The target is a clan AA aspartic protease from Sulfolobales, or possibly one domain of it: MNSLECFNINEKPMLHVKVTDLKNSVEIDALVDTGFSGWLLLNYEIYKKLNSLELPITRKYRGIIGNVEVYVARANIIIGNLNVDAFIESSPYVEMNLIGREILKRLNICFYRMNKICIM

The starting binder is a nanobody (VHH) of 120 residues: EVQLVESGGGLVQPGGSLTLSCAASGSTSRIRSMAWYRQAPGKKRELVAGINSRGNTEYMDSVKGRFTISRDNAKNSVYLQMNSLRAEDTAVYYCAALGPRDESPPVVYWGQGTLVTVSS

Here is the predicted structure of the unmutated complex.
């Protein structure tokens, strides 16, 4: 059984994420975004360091500000005790890191009055 | 602008083999990766196999061990060796090229398709 890990929310509900491809490993903070239906959206400069297993596809997401089309790569993702083979996604327009529902459905997440986020 | 021309389709018996070829022309320096897709009547177009500029490959589960994608960068060409063909592999096969480079949004270029029929 994995223990519950809790973090204070200063401004935004961020979680620490380790991303590993064939060659490199990067640790970043990413925003929990229940409105994003994909996997892990990364700042493009970070994505380019980790895209050694990039797939010959794109994915499209409809957001508040319109459609975003992204490149996709396979990567390993670690968040707390979760360790999953997953996808990282990005395009030149992407400047922030978002944790989408494909990852979130593999976590138990609780928000306490937006002061604290806990994962298991 | 990228133009893709497929060849190698045809009629083959179950258990047989075919090699599909796709030649890219035009602004080929903008190509990021290349892939084969297929579409059977009444079904959605699906990724069969892809290869990125570093030579990393991806295959759909049902073709692993039977199909092999390869790339000749000097000729800007991609090939799909299809072995142990089954009736379910009958489809129009499309070559696709993923571009553009880092500073532009993703775009997929498509060939016109080549028909593969697997029938006794």
């Amino acid at each position: 059984m994995n223990s519950l890990e809790c973090f204070n929310i200063n401004e935004k509900p961020m979680l620490h994420v380790k991303v590993t491809d064939l060659k490199n490993s990067v640790e970043i903070d990413a925003l929990v975004d229940t409105g994003f239906s994909g996997w892990l959206l990364l700042n493009y400069e970070i994505y380019k360091k980790l895209n050694s297993l990039e797939l010959p596809i794109t994915r499209k997401y409809r957001g508040i500000i319109g459609n975003v089309e992204v490149y996709v790569a396979r990567a390993n993702i670690i968040i707390g005790n979760l360790n999953v083979d997953a996808f990282i996604e990005s395009s030149p327009y992407v400047e922030m890191n978002l944790i989408g529902r494909e990852i979130l459905k593999r976590l138990n997440i609780c928000f306490y009055r937006m002061n604290k986020i806990c994962i298991m | 602008e990228v133009q893709l021309v497929e060849s190698g389709g045809g009629l083959v018996q179950p258990g047989g083999s075919l090699t599909l070829s796709c030649a890219a022309s035009g602004s080929t320096s903008r190509i990021r990766s290349m892939a084969w897709y297929r579409q059977a009547p009444g079904k959605k177009r699906e990724l069969v196999a892809g290869i990125n500029s570093r030579g990393n490959t991806e295959y759909m589960d049902s073709v692993k061990g039977r199909f092999t994608i390869s790339r000749d960068n000097a000729k800007n060409s991609v090939y799909l060796q299809m072995n142990s063909l089954r009736a379910e592999d009958t489809a129009v096969y499309y070559c696709a090229a993923l571009g553009p480079r880092d500073e532009s949004p993703p775009v997929v270029y498509w060939g016109q398709g080549t028909l593969v029929t697997v029938s006794s």

The site centres on a target loop running from N51 to T58, flanked by helix residues Y44 and K48, strand residues E69, V70, Y71 and R74, and a second loop at S91 to Y93. The nanobody's CDR1, CDR2 and nearby framework meet the central loop, while CDR3 reaches across to target Y71 and its neighbours. Numbering is sequential along each chain and follows no antibody scheme.

All structures and changes in binding described here come from computation, not experiment. Each variant is built on and compared with the reference, the best design up to that point.

## Variant 1: S33E

With S33E in CDR1, computed binding goes down sharply. The small serine rests against target P56, whereas the glutamate variant cannot be placed reliably on the target. A longer, charged side chain probably fits poorly against the nonpolar proline ring, which offers nothing to replace the water around a carboxylate. The starting design remains the reference.

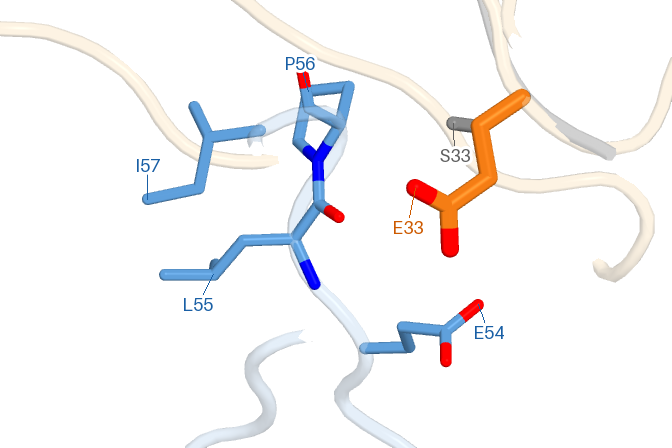
S33E is laid onto the earlier design's pose near target E54 to I57, with the old side chain gray, the new one orange and target residues blue. Here and below, any dashes link polar atoms that lie close in one sampled model; some don't hold up in repeat predictions, and the text doesn't count them.

## Variant 2: P106F

The CDR3 substitution P106F is expected to reduce affinity greatly. Proline nestles among target T58, E69, V70, Y71 and S91, and with phenylalanine no convincing complex emerges. The aromatic ring may be too large for this space, and the loop also gives up proline's restraint on its backbone.

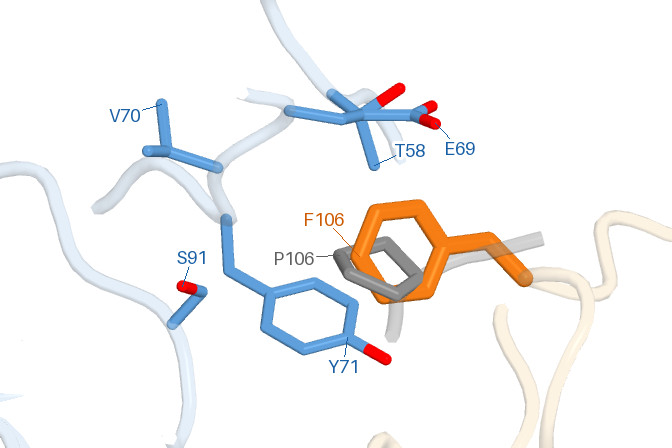
P106F is shown among target T58, E69, V70, Y71 and S91.

## Variant 3: E58D

Predicted affinity decreases with E58D in CDR2. Glutamate lies against target L55 and forms a salt bridge with target R74. Aspartate has the same charge but is one methylene shorter, so it may struggle to reach both partners. The variant's binding geometry is too uncertain to confirm this, and glutamate stays.

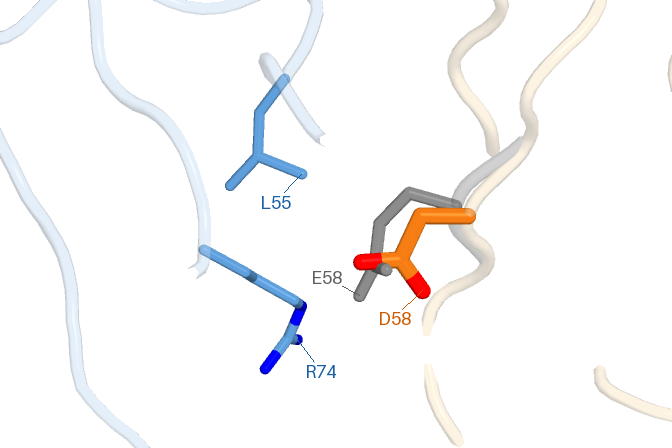
E58D is overlaid on the earlier design's pose beside target L55 and R74.

## Variant 4: E103D

With E103D in CDR3, computed binding goes up sharply. Glutamate only grazes target P92, while aspartate settles against target Y44 and forms a salt bridge with target K48, despite approaching the like charge of target E45.

The interface also adjusts elsewhere. Binder R54 gains a hydrogen bond to target N51, and the backbone of binder S104 gains one to target Y71. Binder S33 leaves target P56, and binder D102 loses its hydrogen bond to target Y44. The benefit may come from this wider rearrangement as much as from the new charge pair. E103D is carried forward in the new reference.

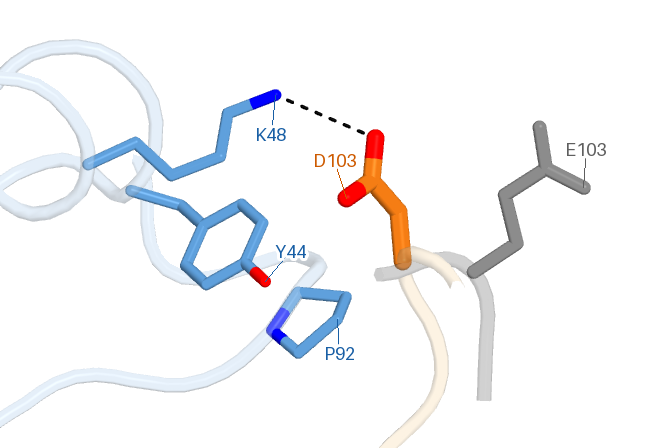
E103D is shown with target Y44, K48 and P92.

## Variant 5: P105V

The variant carrying P105V in CDR3 is expected to be a stronger binder. Proline makes only glancing contact with target Y71 and P92, whereas valine packs against target E69. Binder R32 gains a hydrogen bond to target Y44, and binder L98 and P106 pick up contacts with target E54 and S91, respectively.

Removing the proline may let the loop settle more comfortably. Binder D103 moves away from target Y44, E45 and K48, which suggests that its salt bridge is dispensable. This variant becomes the reference.

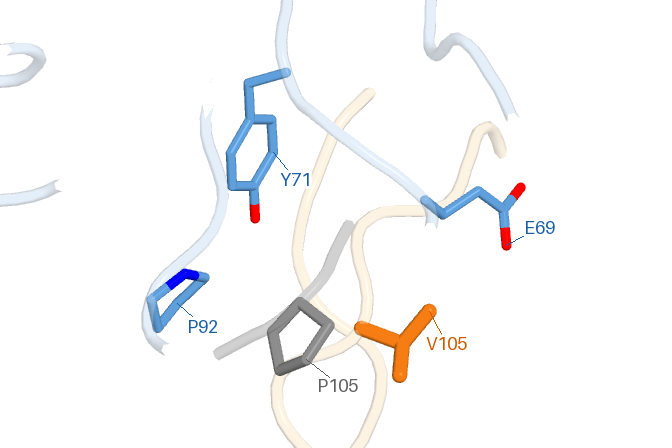
P105V appears beside target E69, Y71 and P92.

## Variant 6: N52G

A large decrease in predicted affinity follows N52G in CDR2. Asparagine hydrogen-bonds to the backbone of target S52 and E54, while glycine makes no lasting contact. Binder N56 and E58 also lose their packing against target L53 and L55, respectively. The amide therefore seems to hold this stretch of CDR2 against the central loop, and it is retained.

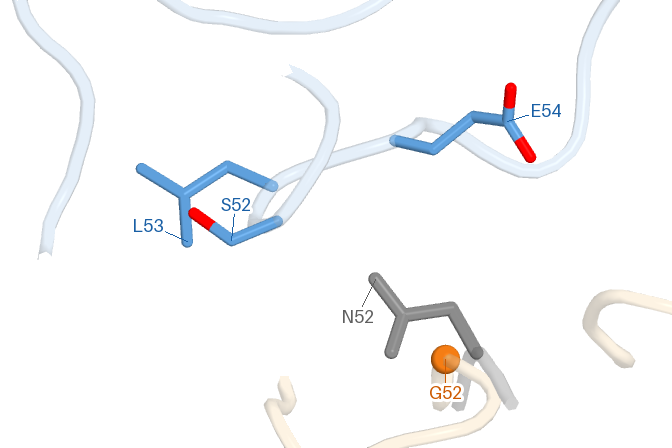
N52G is shown next to target S52, L53 and E54.

## Variant 7: L98W

Introducing L98W into CDR3 is expected to give a much weaker binder. Leucine fits among target E54, P56 and Y71, bridging the central loop and the strand. The tryptophan variant has no well-defined placement. Both residues are hydrophobic, so the likely difficulty is the size and shape of the rigid indole.

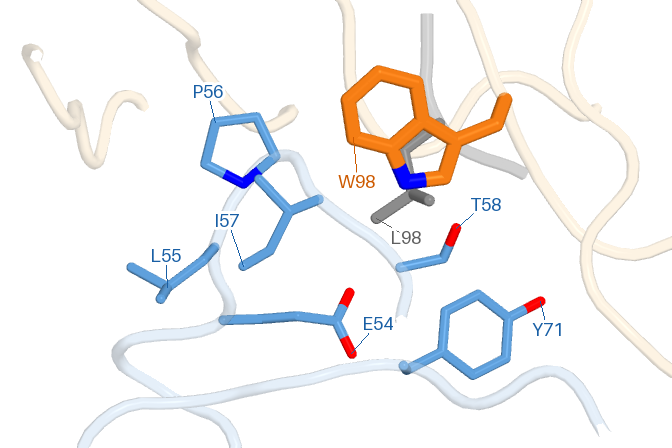
L98W is drawn with target E54 to T58 and Y71.

## Variant 8: V105I

Computed binding goes down steeply with V105I in CDR3. Valine contacts target E69, but isoleucine lies against target Y93. Binder R32 and R54 lose their hydrogen bonds to target Y44 and N51, and binder L47 slides from target P56 to I57. New packing of binder S33 on target P56 and binder D103 on target Y44 apparently fails to compensate. An extra carbon may thus disturb distant parts of the interface. The reference keeps valine.

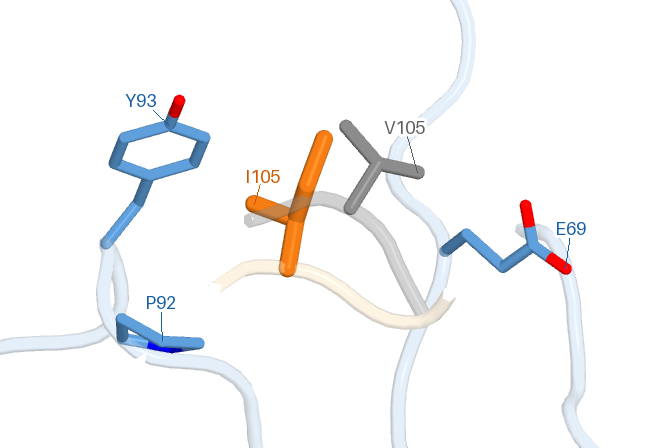
V105I is shown near target E69, P92 and Y93.

## Variant 9: G50V

G50V, in CDR2, is expected to reduce affinity. Glycine scarcely meets target P56. Valine packs against target L53 and L55, but the nanobody shifts on the site. Binder S33, N52 and N56 find new contacts, while binder R32 loses its hold on target Y44 and Y71 and binder L47 leaves target P56. Glycine, which stays, probably allows a closer approach that is worth more than the added packing.

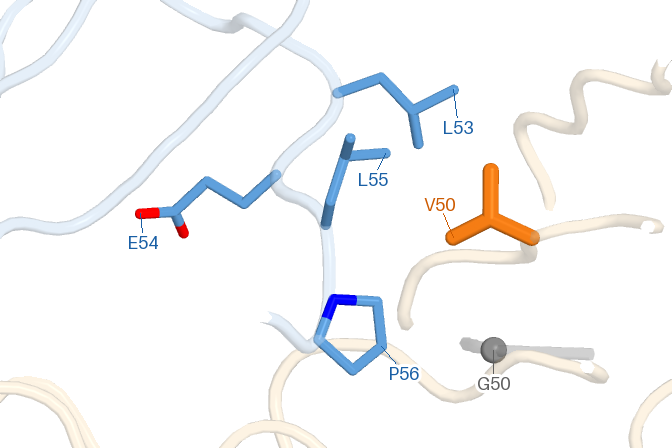
G50V appears alongside target L53 to P56.

## Variant 10: P106S

With P106S in CDR3, predicted affinity decreases greatly. Proline in the reference touches target E69, V70, Y71 and S91, and the serine variant yields no dependable model of the complex. Since small serine and large phenylalanine both fare badly, crowding alone cannot be the explanation. The position seems to need proline's compact nonpolar ring, its backbone restraint, or both.

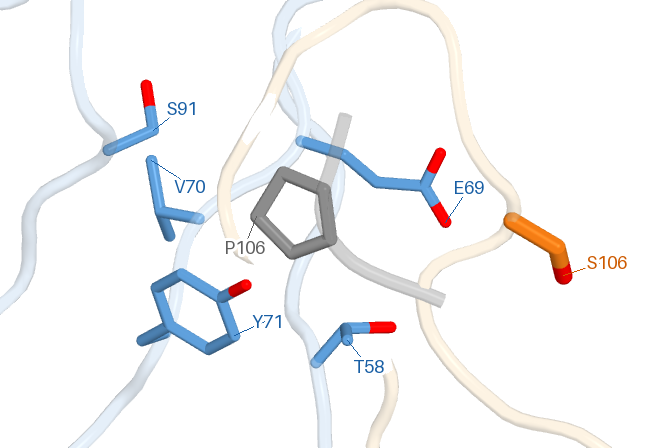
P106S is laid onto the earlier design's pose among target T58, E69, V70, Y71 and S91.

## Variant 11: G99A

The CDR3 substitution G99A is expected to enhance affinity. Glycine and alanine both merely brush target Y71, and nothing changes elsewhere, so the contacts do not explain the gain. One possibility is that alanine narrows the range of backbone conformations and lowers the cost of ordering the loop. G99A joins E103D and P105V in the reference.

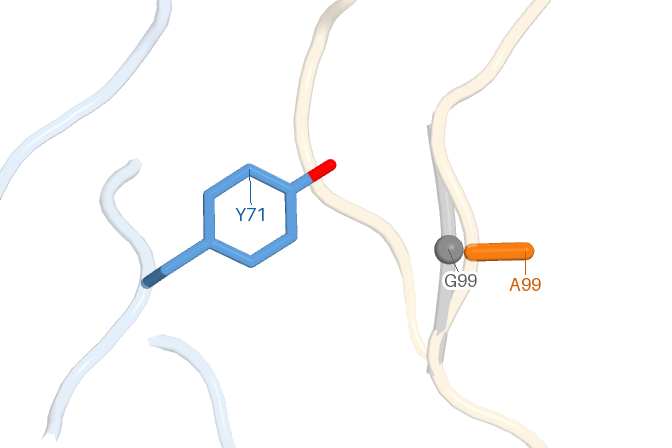
G99A is shown beside target Y71.

## Variant 12: A35K

A35K in CDR1 sends computed binding far down. Alanine's methyl group sits against target P56, and the lysine variant finds no convincing position on the site. As with S33E, a long, charged residue replaces a small one beside this proline. Both signs of charge fare badly, which points to limited room or the cost of burying a charge.

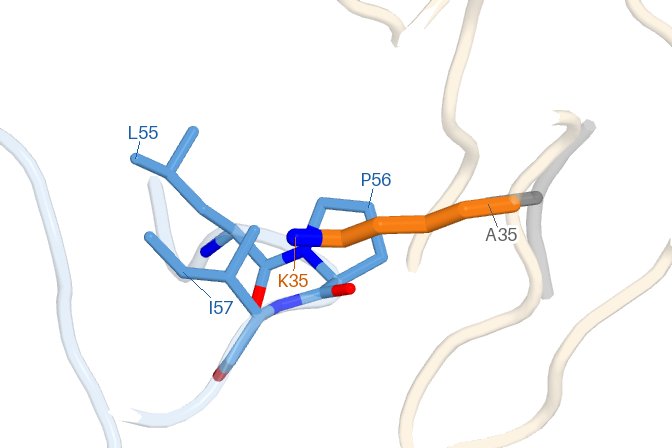
A35K is overlaid on the earlier design's pose near target L55, P56 and I57.

## Variant 13: S104F

Predicted affinity is essentially unchanged by S104F in CDR3. Serine contacts target P92, and phenylalanine extends that contact to target Y93. Aromatic rings often pair well with proline and tyrosine, but here the additional packing brings no evident advantage. The reference keeps serine.

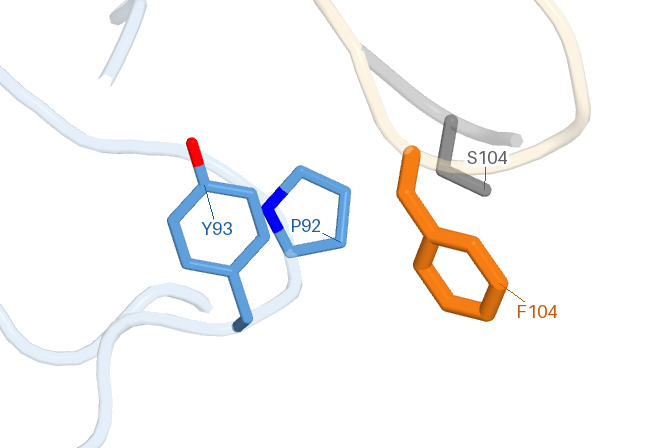
S104F is drawn with target P92 and Y93.

## Variant 14: P100I

With P100I in CDR3, the nanobody is expected to be a far weaker binder. Proline has only marginal contact with target Y71 in the reference, yet its replacement leaves the binding geometry unresolved. Lost packing can hardly account for so large an effect. More plausibly, proline shapes the loop in a way that bulky, branched isoleucine cannot.

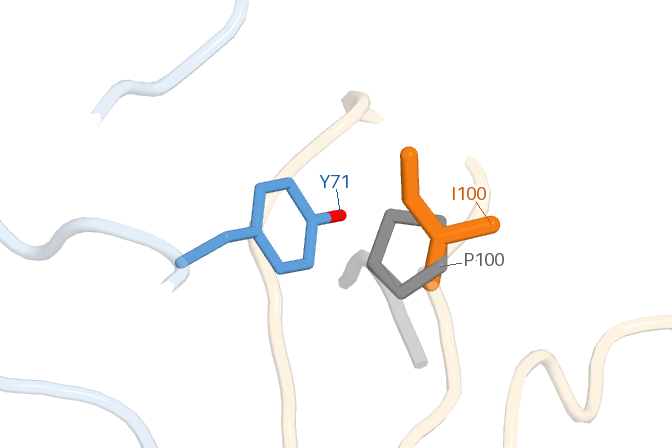
P100I appears next to target Y71.

## Variant 15: N56D

N56D in CDR2 is expected to reduce affinity substantially. Both side chains pack against target L53, but only asparagine hydrogen-bonds to the backbone of target S52. Aspartate lacks the amide's hydrogen-bond donor, a likely cause of the loss. Binder N52 and R32 also lose hydrogen bonds to target E54 and Y44, and binder R54 leaves target S52. Fresh CDR3 contacts with target T58, Y71 and Y93 do not appear to offset this.

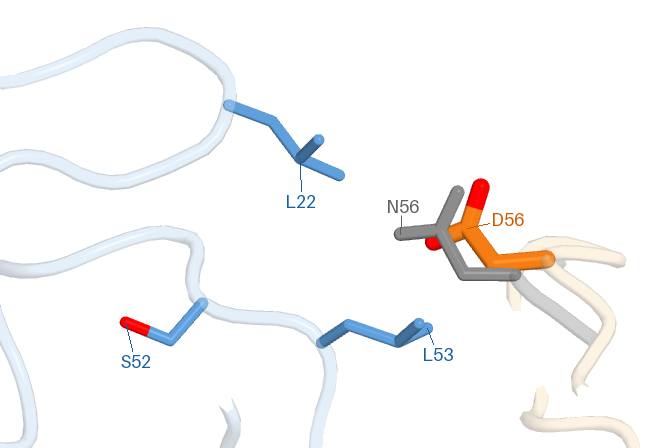
N56D is shown with target L22, S52 and L53.

## Variant 16: V105L

Computed binding holds about level with V105L in CDR3. Leucine trades target E69 for Y93, while binder R101 forms a salt bridge with target E69 and binder P106 exchanges target S91 for T58. Isoleucine also moves to target Y93, so that move alone is unlikely to explain its poor result. Leucine differs in sparing the hydrogen bonds of binder R32 and R54, although it is also tested with G99A present. Valine stays in the reference.

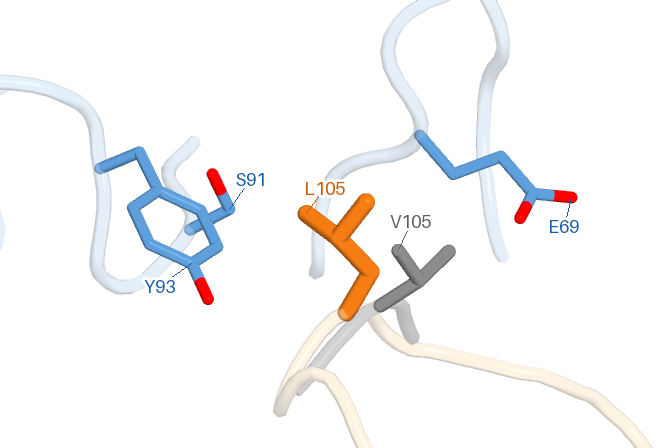
V105L is drawn near target E69, S91 and Y93.

## Variant 17: V107H

The CDR3 substitution V107H is expected to leave affinity much as it is. Valine skims target T58, and histidine makes similarly faint contact with target T58 and E69. The position probably lies at the margin of the interface, where a more polar side chain matters little. The substitution is not carried forward.

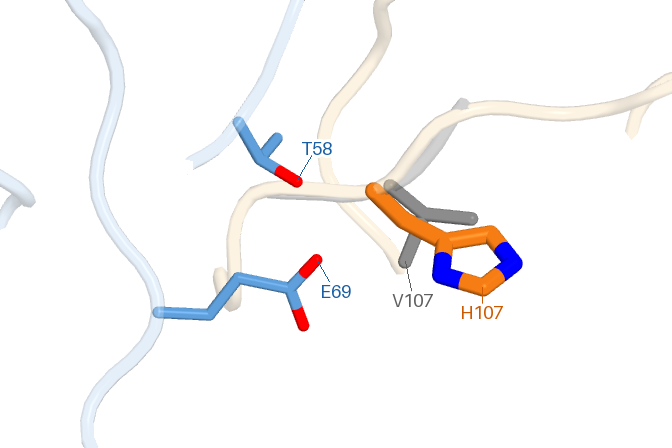
V107H is shown beside target T58 and E69.

## Variant 18: R32K

Predicted affinity decreases sharply with R32K in CDR1. Lysine preserves the salt bridge to target E54 and the packing against target Y71, but lacks arginine's hydrogen bond to target Y44. Binder P106 also shifts from target S91 to T58. Positive charge alone seems insufficient: arginine's broad guanidinium group can engage several partners at once, which is harder for lysine's single amino group.

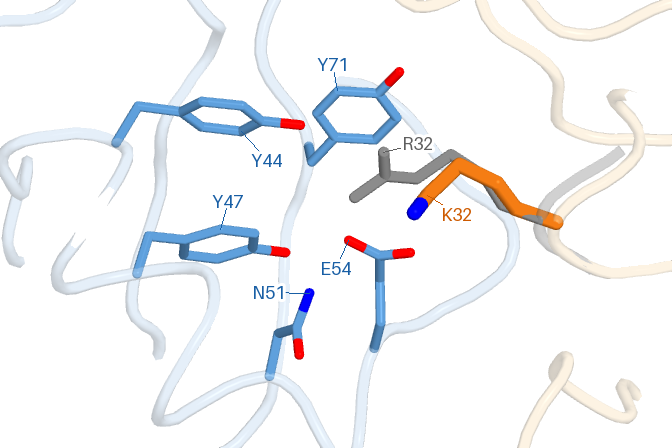
R32K appears among target Y44, Y47, N51, E54 and Y71.

## Variant 19: P100G

With P100G in CDR3, computed binding goes down. Neither residue does more than graze target Y71, but the loop's contacts rearrange. Binder S104 trades packing on target P92 for a backbone hydrogen bond to target Y71, binder V105 reaches target Y93, and binder P106 moves from target S91 to T58. Binder R32 loses its hydrogen bond to target Y44. Together with P100I, this suggests that proline contributes through loop shape. The reference is unchanged.

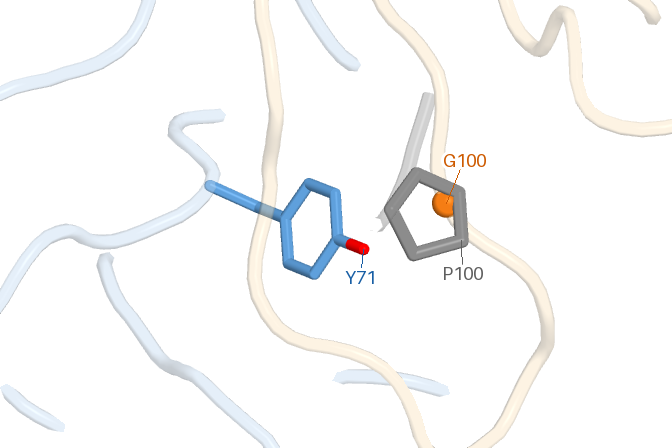
P100G is shown with target Y71.

## The best design and what the target favors

The best design carries E103D, P105V and G99A, all in CDR3. It is expected to be a much stronger binder than the start, and its interface is modelled with confidence.

Its sequence is: EVQLVESGGGLVQPGGSLTLSCAASGSTSRIRSMAWYRQAPGKKRELVAGINSRGNTEYMDSVKGRFTISRDNAKNSVYLQMNSLRAEDTAVYYCAALAPRDDSVPVVYWGQGTLVTVSS

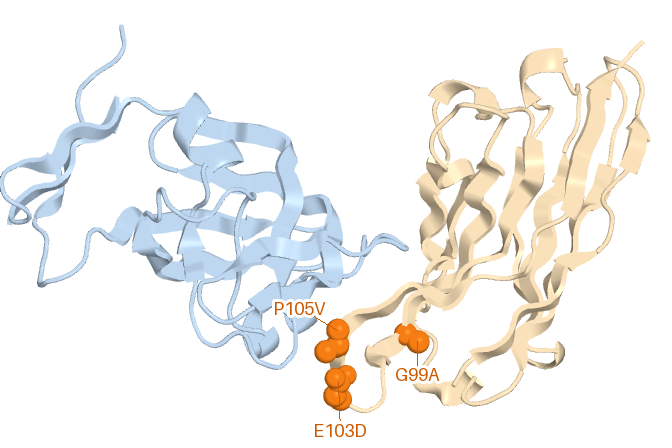
The whole final complex is shown with the target pale blue, the binder pale orange and the side chains at G99A, E103D and P105V as orange spheres.

The predictions favor a binder that closely surrounds target P56 and hydrogen-bonds to the backbone of its loop. Binder S33, A35 and G50 are best kept small and uncharged, with framework Y37 and L47 completing the contact and a moderately sized leucine at 98 spanning target P56 and Y71. Binder N52 and N56 supply amides for the target backbone. On either side, the predictions prefer long charged residues: arginine at binder position 32 for target Y44, E54 and Y71, and glutamate at binder position 58 for target L55 and R74.

In the binder's CDR3, they favor proline at 100 and 106, alanine at 99, aspartate over glutamate at 103, and valine or leucine at 105. Positions 104 and 107 tolerate the larger residues tried, with no predicted gain. The changes to avoid are added bulk or charge around target P56, loss of the CDR2 amides, shorter side chains at binder positions 32 and 58, isoleucine at 105, and replacement of binder P100 or P106.